A histidine flanked by arginines sits on a leucine-rich helix of the target, a deazaflavin-dependent oxidoreductase of the nitroreductase family from Actinomycetes. The binder facing this site is a helical minibinder of 67 residues. All structures and binding outcomes described here are computed predictions, and none has been measured.

Target sequence: MEIVKRVRPPRGLARLLFRLPVHVYRLGLGRIFGTRMMLLHHTGRVSGLPRRTVVEVVERDPGGYVAASGFGPRADWYRNVRANPDVTLQVGGRTVRATARPLPEAEGGEVMARYGRRHPRAARRLSGLMGFAVDGTEADYRELGRQIPFVRFEPGD

Starting binder sequence: EKSAEEIYEELFEKLKKKYGEKAAKALVDLAKRAYKDFEEDDEGVSLEEFAEAFLIFVDIIYIILND

Co-folded model of the target and the binder:
């Protein structure tokens, strides 16, 4: 894997792509995303104000919903859930309270490797958008997954 | 410099070519609503830039939902 990573502030294309799906949820059309995306309600780490961000459900397992911070550890939503792990998710037409649990680097690698197998077209398109040049192999996706943060959102009970 | 009408017509034709007329009409309507909300929140993003990002957004969502 060759890393063509660029550190981008949340402006321009990345910001537009983060902001656009929030409007789909605001219009009441979030059901079109099914369980592949979710609306994350989180708390601003400085302001204390409610924030909303749409993220992909990279993986769903008995422990909860896994999301990736594809643009890295400096994304506001990632830093916010690290500071206050109590969140609410809107997924599949449901609203669920959850606790954010950052994954170890090695576990993030395995999540991304599984994602690349399950969703090879999405994995290639998204890795390019995130600034990584991958060769499409499981090994490359595993290495990519070690380099970006993953969070499991565990529903309460 | 293109008018807003011209930009949305170009967006419609690109979306129609990839996803069909019914989807393109709905997507252009969504783009218009989203741009208005975006414009109020964010200075300096032109409609041309937004329309280009919107095409990428639709492509990504389509792949995610169908892959």
């Amino acid at each position: 894997m060759e890393i063509v990573k660029r550190v981008r502030p949340p402006r321009g294309l990345a910001r537009l792509l983060f902001r656009l799906p929030v409007h789909v949820y605001r219009l009441g059309l979030g059901r079109i995303f099914g369980t592949r995306m979710m609306l994350l309600h989180h708390t601003g780490r400085v302001s204390g104000l409610p924030r909303r961000t749409v993220v992909e459900v990279v993986e769903r397992d008995p422990g909860g919903y896994v999301a990736a911070s594809g643009f890295g550890p400096r994304a506001d939503w990632y830093r916010n859930v690290r500071a206050n792990p109590d969140v609410t998710l809107q997924v599949g037409g449901r609203t669920v309270r959850a606790t954010a649990r950052p994954l170890p680097e090695a576990e993030g690698g395995e999540v991304m490797a599984r994602y690349g197998r399950r969703h090879p077209r999405a994995a290639r398109r998204l890795s390019g958008l995130m600034g990584f040049a991958v060769d499409g192999t499981e090994a490359d996706y595993r290495e990519l997954g070690r380099q970006i943060p993953f969070v499991r959102f565990e529903p309460g009970d | 410099e293109k008018s807003a009408e011209e930009i949305y017509e170009e967006l419609f034709e690109k979306l129609k070519k990839k996803y069909g007329e019914k989807a393109a009409k709905a997507l252009v309507d969504l783009a218009k609503r989203a741009y208005k909300d975006f414009e109020e929140d964010d200075e300096g993003v032109s409609l041309e830039e937004f329309a280009e990002a919107f095409l990428i957004f639709v492509d990504i969502i389509y792949i995610i939902l169908n892959d």

Helix 2 of the binder and the loop after it face that histidine, H23, and the target's R15, R19 and R26. Helix 3 lies along a hydrophobic stretch of the target that includes L16, L20 and F33, and the binder's tail reaches the target segment from H119 to R125. Each candidate makes one mutation in the reference, the best design so far, which at first is the starting binder.

## Candidate 1: D59T

Binder D59, on helix 3, forms a salt bridge with target R125. Replacing it with threonine is expected to reduce affinity, and the mutation is dropped. The variant cannot be placed reliably on the target, so its contacts are unknown. A plausible cause is the loss of charge, since a neutral threonine cannot form an ion pair with arginine.

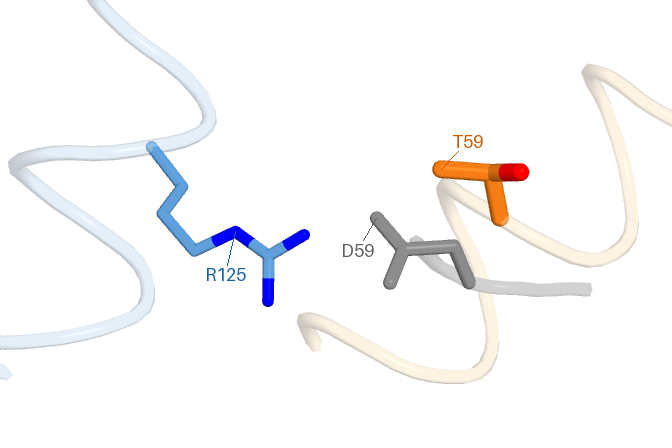
D59T beside target R125, with the old side chain in gray, the new one in orange and the target in blue. The close-ups each come from a single predicted structure, whose polar contacts are dashed; the text counts only contacts that most of the models share.

## Candidate 2: I56Y

On helix 3, binder I56 rests against target L13 and L17. A tyrosine here leaves predicted affinity essentially unchanged, so the reference stands. The ring keeps both leucine contacts and also reaches target L129. The position seems to have room for a larger side chain, although touching more of the target brings no evident benefit.

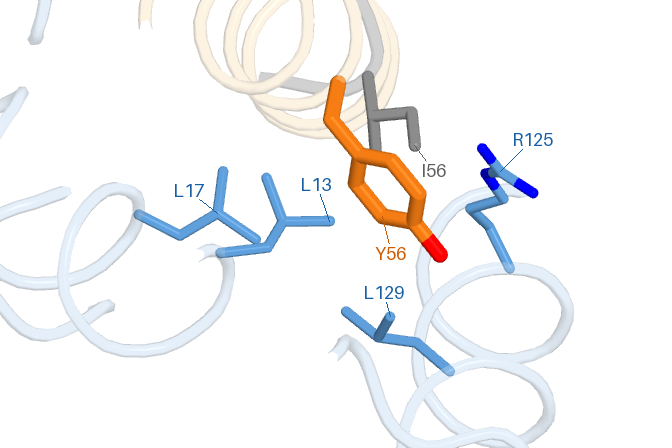
I56Y among target L13, L17, R125 and L129.

## Candidate 3: D67H

The binder's last residue, D67, lies against target H119, R121 and A122, with a backbone hydrogen bond to H119 and hydrogen bonds to the backbone of R121 and A122. The calculation disfavors histidine in its place, and aspartate stays. No trustworthy arrangement of the complex emerges. Aspartate is well suited to accepting hydrogen bonds from exposed amides at the start of a helix, and histidine probably does that job less well.

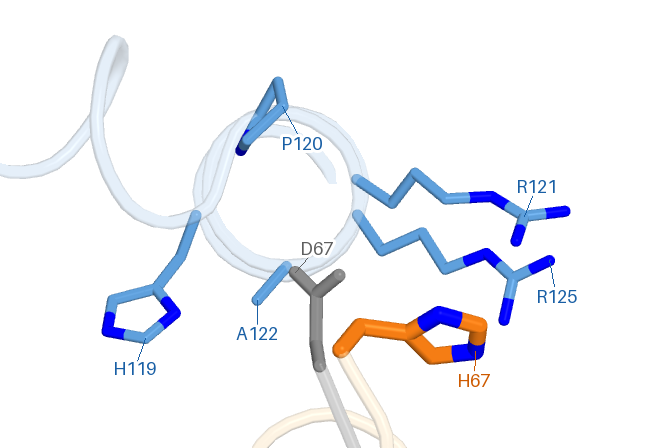
D67H with target H119, P120, R121, A122 and R125.

## Candidate 4: F57L

Binder F57, in the middle of helix 3, covers target L20, P21 and V24. Trimming it to leucine is neither favored nor disfavored by the calculation, and the reference keeps F57. Leucine still meets L20 and P21 but falls short of V24. An aliphatic side chain appears to serve this patch about as well as an aromatic ring.

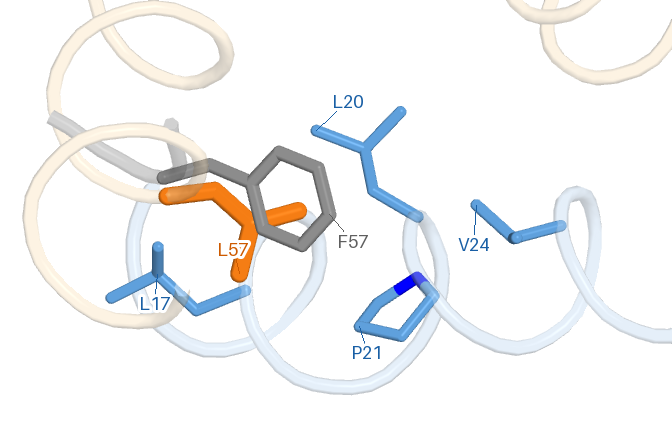
F57L facing target L17, L20, P21 and V24.

## Candidate 5: I64W

Near the end of helix 3, binder I64 nestles against target R36, M37 and E56 and makes a backbone hydrogen bond to R36. Tryptophan at this position is expected to reduce affinity and is not kept. The calculation finds no dependable binding geometry for it. The indole may simply be too bulky for the space that isoleucine fills.

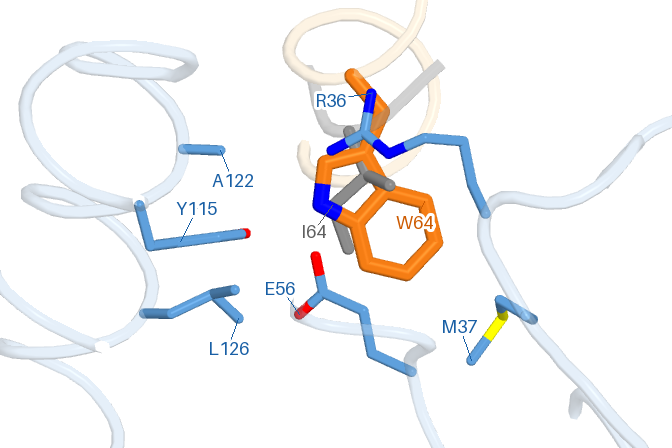
I64W surrounded by target R36, M37, E56, Y115, A122 and L126.

## Candidate 6: I64Y

Tyrosine now replaces the same isoleucine, offering target R36, M37 and E56 a smaller ring than tryptophan, tipped with a hydroxyl. This mutation is also disfavored by the calculation, so I64 remains. Again the binder's placement is too uncertain for contacts to be read. Together, the two results suggest that the spot accommodates large, flat side chains poorly.

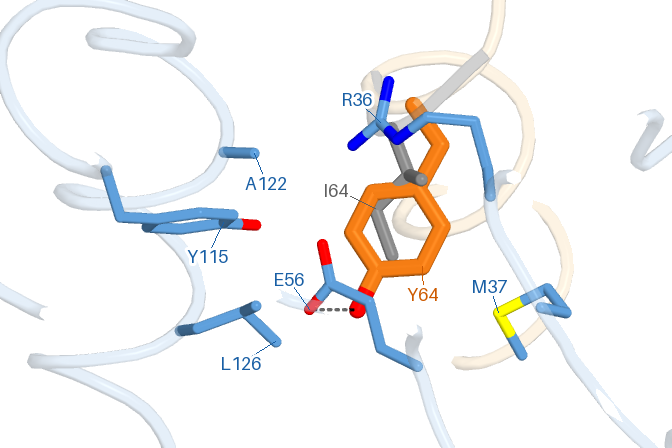
I64Y with target R36, M37, E56, Y115, A122 and L126.

## Candidate 7: D37H

Binder D37, on helix 2, touches target H23, hydrogen bonds to it, and forms a salt bridge with target R26. With histidine there, expected affinity stays about level, and the reference is unchanged. H37 gives up those interactions and leans on target L27 instead. Perhaps the new contact compensates, or the aspartate's polar interactions are worth little overall.

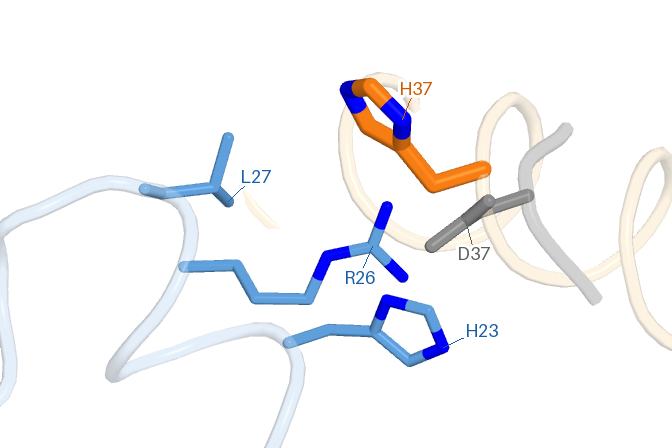
D37H near target H23, R26 and L27.

## Candidate 8: D67W

Tryptophan takes the place of the binder's terminal aspartate, which hydrogen bonds with target H119, R121 and A122. The change is expected to reduce affinity and is set aside. The variant has no convincing bound position. As with histidine, the likely cost is the loss of a compact carboxylate that fits against the target's backbone, and a broad ring does not seem to repay it.

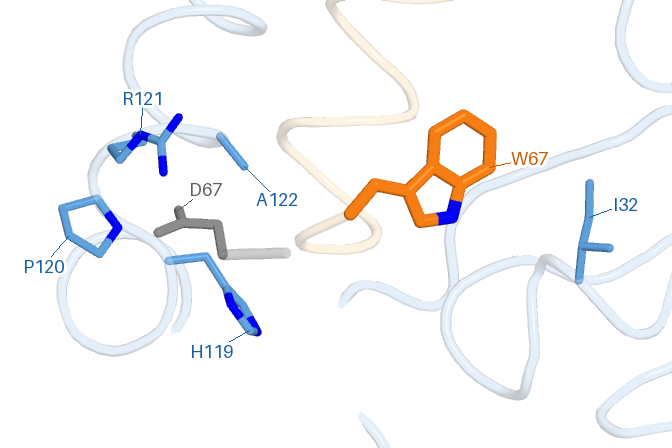
D67W laid onto the earlier design's pose, with target I32, H119, P120, R121 and A122.

## Candidate 9: V45E

In the loop between helices 2 and 3, binder V45 touches target L16. The calculation is indifferent to glutamate here, so valine stays. E45 preserves the contact with L16 and adds a salt bridge to target R15. Exposed ion pairs often gain little, because both partners must give up water and freedom of movement, and that may be the case here.

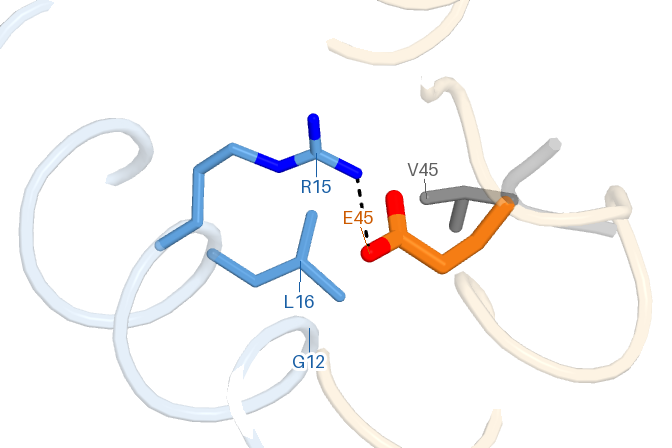
V45E alongside target G12, R15 and L16.

## Candidate 10: D37S

Serine shortens binder D37 and removes the charge with which it pairs to target R26 while hydrogen bonding to target H23. This mutation is expected to enhance affinity greatly, and the candidate becomes the reference.

S37 still touches H23 and hydrogen bonds to it, though the salt bridge is gone. In the neighboring loop, binder E43 gains its own hydrogen bond to H23. A reasonable inference is that a small, neutral side chain lets the acidic loop settle around the histidine. Removing the charge is unlikely to be the whole explanation, since D37H does that too with no predicted gain.

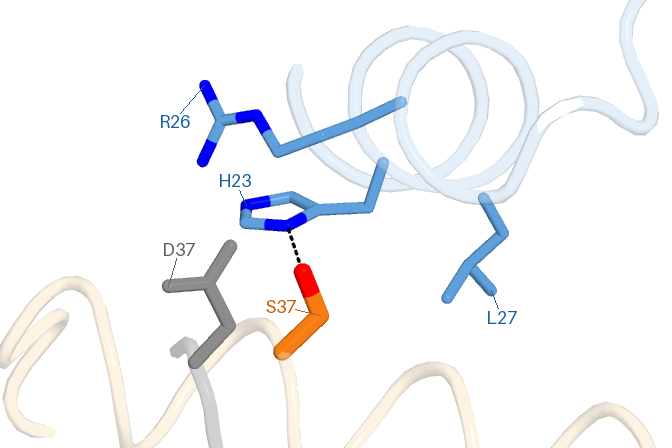
D37S with target H23, R26 and L27.

## Candidate 11: S37N

Binder S37, a hydrogen-bond partner of target H23, now becomes asparagine, which is neutral but about the size of aspartate. The calculation strongly disfavors it, and serine is retained.

N37 touches target H23 and R26 without the hydrogen bond. Nearby, binder D41 loses contact with H23, and binder E43 loses its bonds to target H23 and R19. Binder D42 gains salt bridges to target R15 and R19, apparently without making up the loss. This points to serine's small size as an important feature.

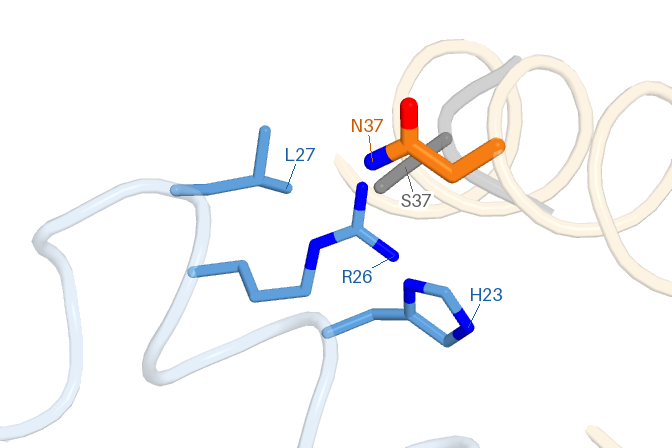
S37N next to target H23, R26 and L27.

## Candidate 12: D41E

In the current reference, binder D41 at the end of helix 2 forms salt bridges with target R19 and R26 and touches H23. Lengthening it to glutamate is expected to enhance affinity, making D37S/D41E the new reference.

E41 lets go of R19, keeps the H23 contact and the R26 salt bridge, and now also lies against R26. Binder E43 comes into closer contact with H23 as well. The extra methylene probably lets the side chain fit more snugly along the target while preserving a useful ion pair.

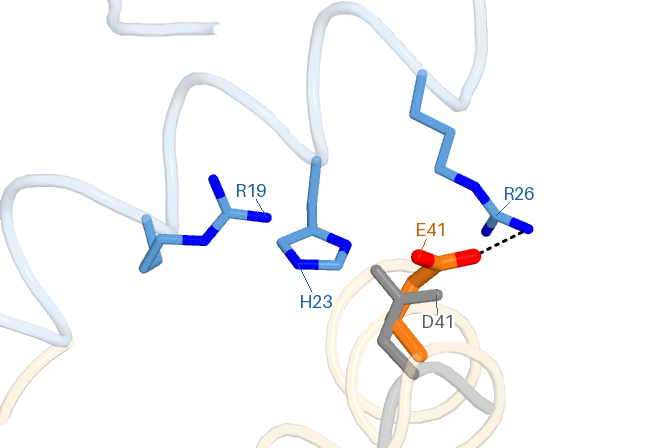
D41E among target R19, H23 and R26.

## Candidate 13: S37Q

Glutamine puts a longer polar side chain where binder S37 hydrogen bonds to target H23. Affinity is expected to be sharply reduced, so the reference holds. Q37 itself still touches H23 and bonds to it. However, binder E43 loses its hydrogen bond to H23, and binder E41 lifts away from close packing with H23 and R26 while gaining a salt bridge to target R19. As with asparagine, extra bulk seems to displace the neighbors.

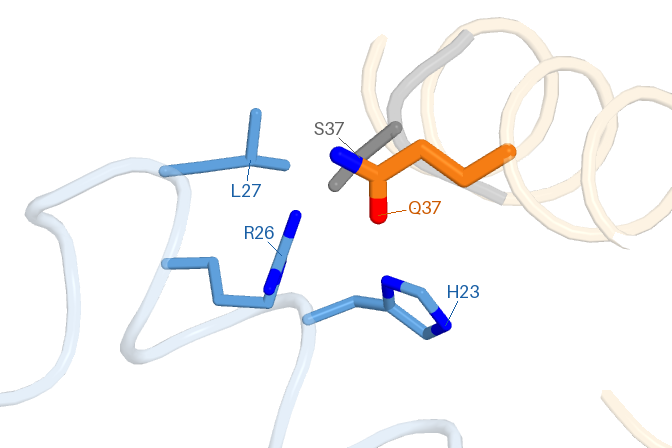
S37Q opposite target H23, R26 and L27.

## Candidate 14: E52K

Binder E52 sits on helix 3 and has no lasting contact with the target. Reversing its charge with lysine makes no appreciable difference to predicted affinity, and the mutation is not carried forward. K52 finds no stable partner either. Even near an arginine-rich site, charge appears to matter little at this position outside the interface.

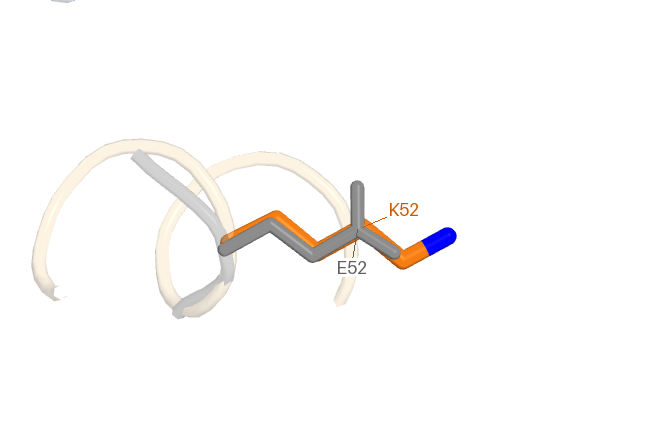
E52K, with no target residue close enough to be drawn.

## Candidate 15: I63L

Binder I63, late in helix 3, rests against target R121, A122 and R125. Its isomer leucine comes out about even in the calculation, and the reference keeps isoleucine. L63 touches the same residues. The alanine and the hydrocarbon stems of the arginines presumably accept either branching pattern.

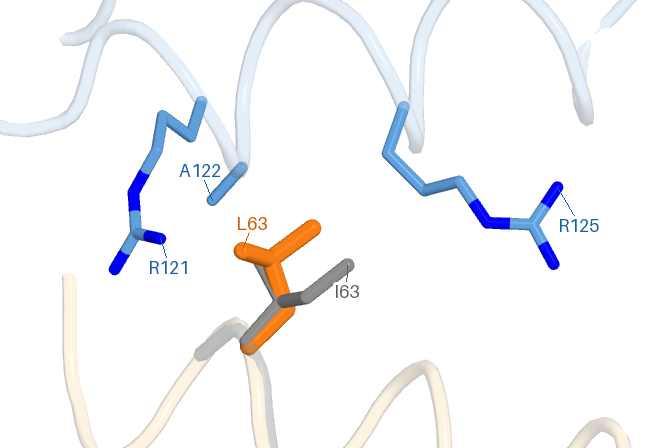
I63L against target R121, A122 and R125.

## Candidate 16: V45L

Leucine adds a carbon to binder V45, the loop residue that touches target L16. The mutation is heavily disfavored by the calculation and is discarded.

L45 still meets L16, and the differences lie elsewhere. Binder F38 loses contact with target L20, binder E41 leaves target R26 to bond with R19 and H23, and binder D42 pairs with target R15. Leucine's forked end may shift the loop and the end of helix 2. Length alone is a doubtful explanation, because glutamate is tolerated here, albeit in the starting binder.

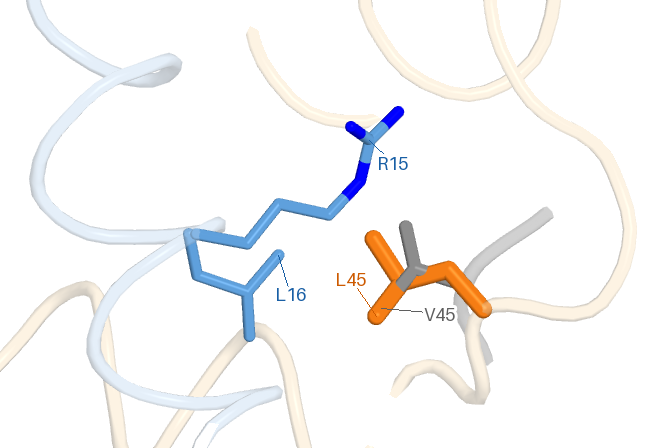
V45L beside target R15 and L16.

## Candidate 17: I64E

In this reference, binder I64 contacts target R36, M37, E56 and L126, with its backbone hydrogen bond to R36. Glutamate here is expected to reduce affinity, so isoleucine stays.

E64 keeps the backbone bond and the M37 contact and forms a salt bridge with R36, but it also brings its negative charge close to target E56. Binder L65 loses touch with target F33 and R36, and binder D67 no longer rests against target A122. Repulsion and lost hydrophobic contact probably outweigh the new ion pair.

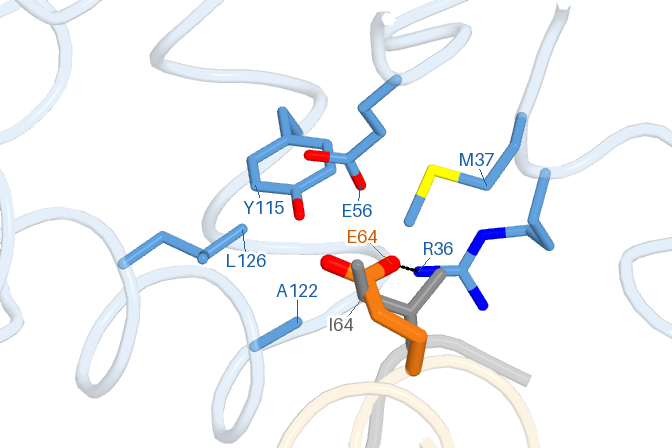
I64E amid target R36, M37, E56, Y115, A122 and L126.

## What this target wants

The best design overall is D37S/D41E, from candidate 12, and its mutations together are expected to enhance affinity greatly over the starting binder.

Final binder sequence: EKSAEEIYEELFEKLKKKYGEKAAKALVDLAKRAYKSFEEEDEGVSLEEFAEAFLIFVDIIYIILND

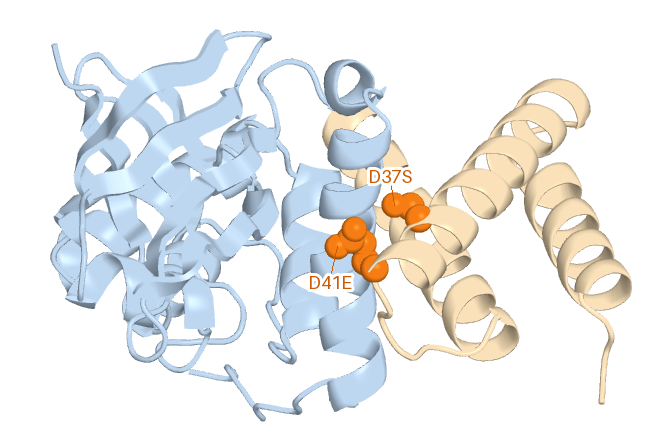
The whole final complex, with the target in pale blue, the binder in pale orange and the side chains of D37S/D41E as orange spheres.

The modelled interface rests on a hydrophobic strip. Binder F38, V45, F50, A53, F54, I56 and F57 cover the target helix from L13 to V24, while binder I60 meets target L129, and binder I61 and L65 meet target F33. Binder positions 56, 57 and 63 accept the alternatives tried, with no predicted gain.

Around target H23, the predictions favor a small hydrogen-bonding serine at binder position 37 and a glutamate at 41 that lies along target R26. In that arrangement binder E43 reaches target H23, R15 and R19. The predictions strongly disfavor asparagine or glutamine at 37 and leucine in place of valine at 45, all of which disturb neighboring contacts.

Toward the binder's C-terminus, the predictions favor keeping aspartate at 59 for target R125, a compact hydrophobic isoleucine at 64, and aspartate at 67 for the backbone of target R121 and A122. They advise against threonine at 59, large aromatic or acidic side chains at 64, and rings in place of the terminal aspartate.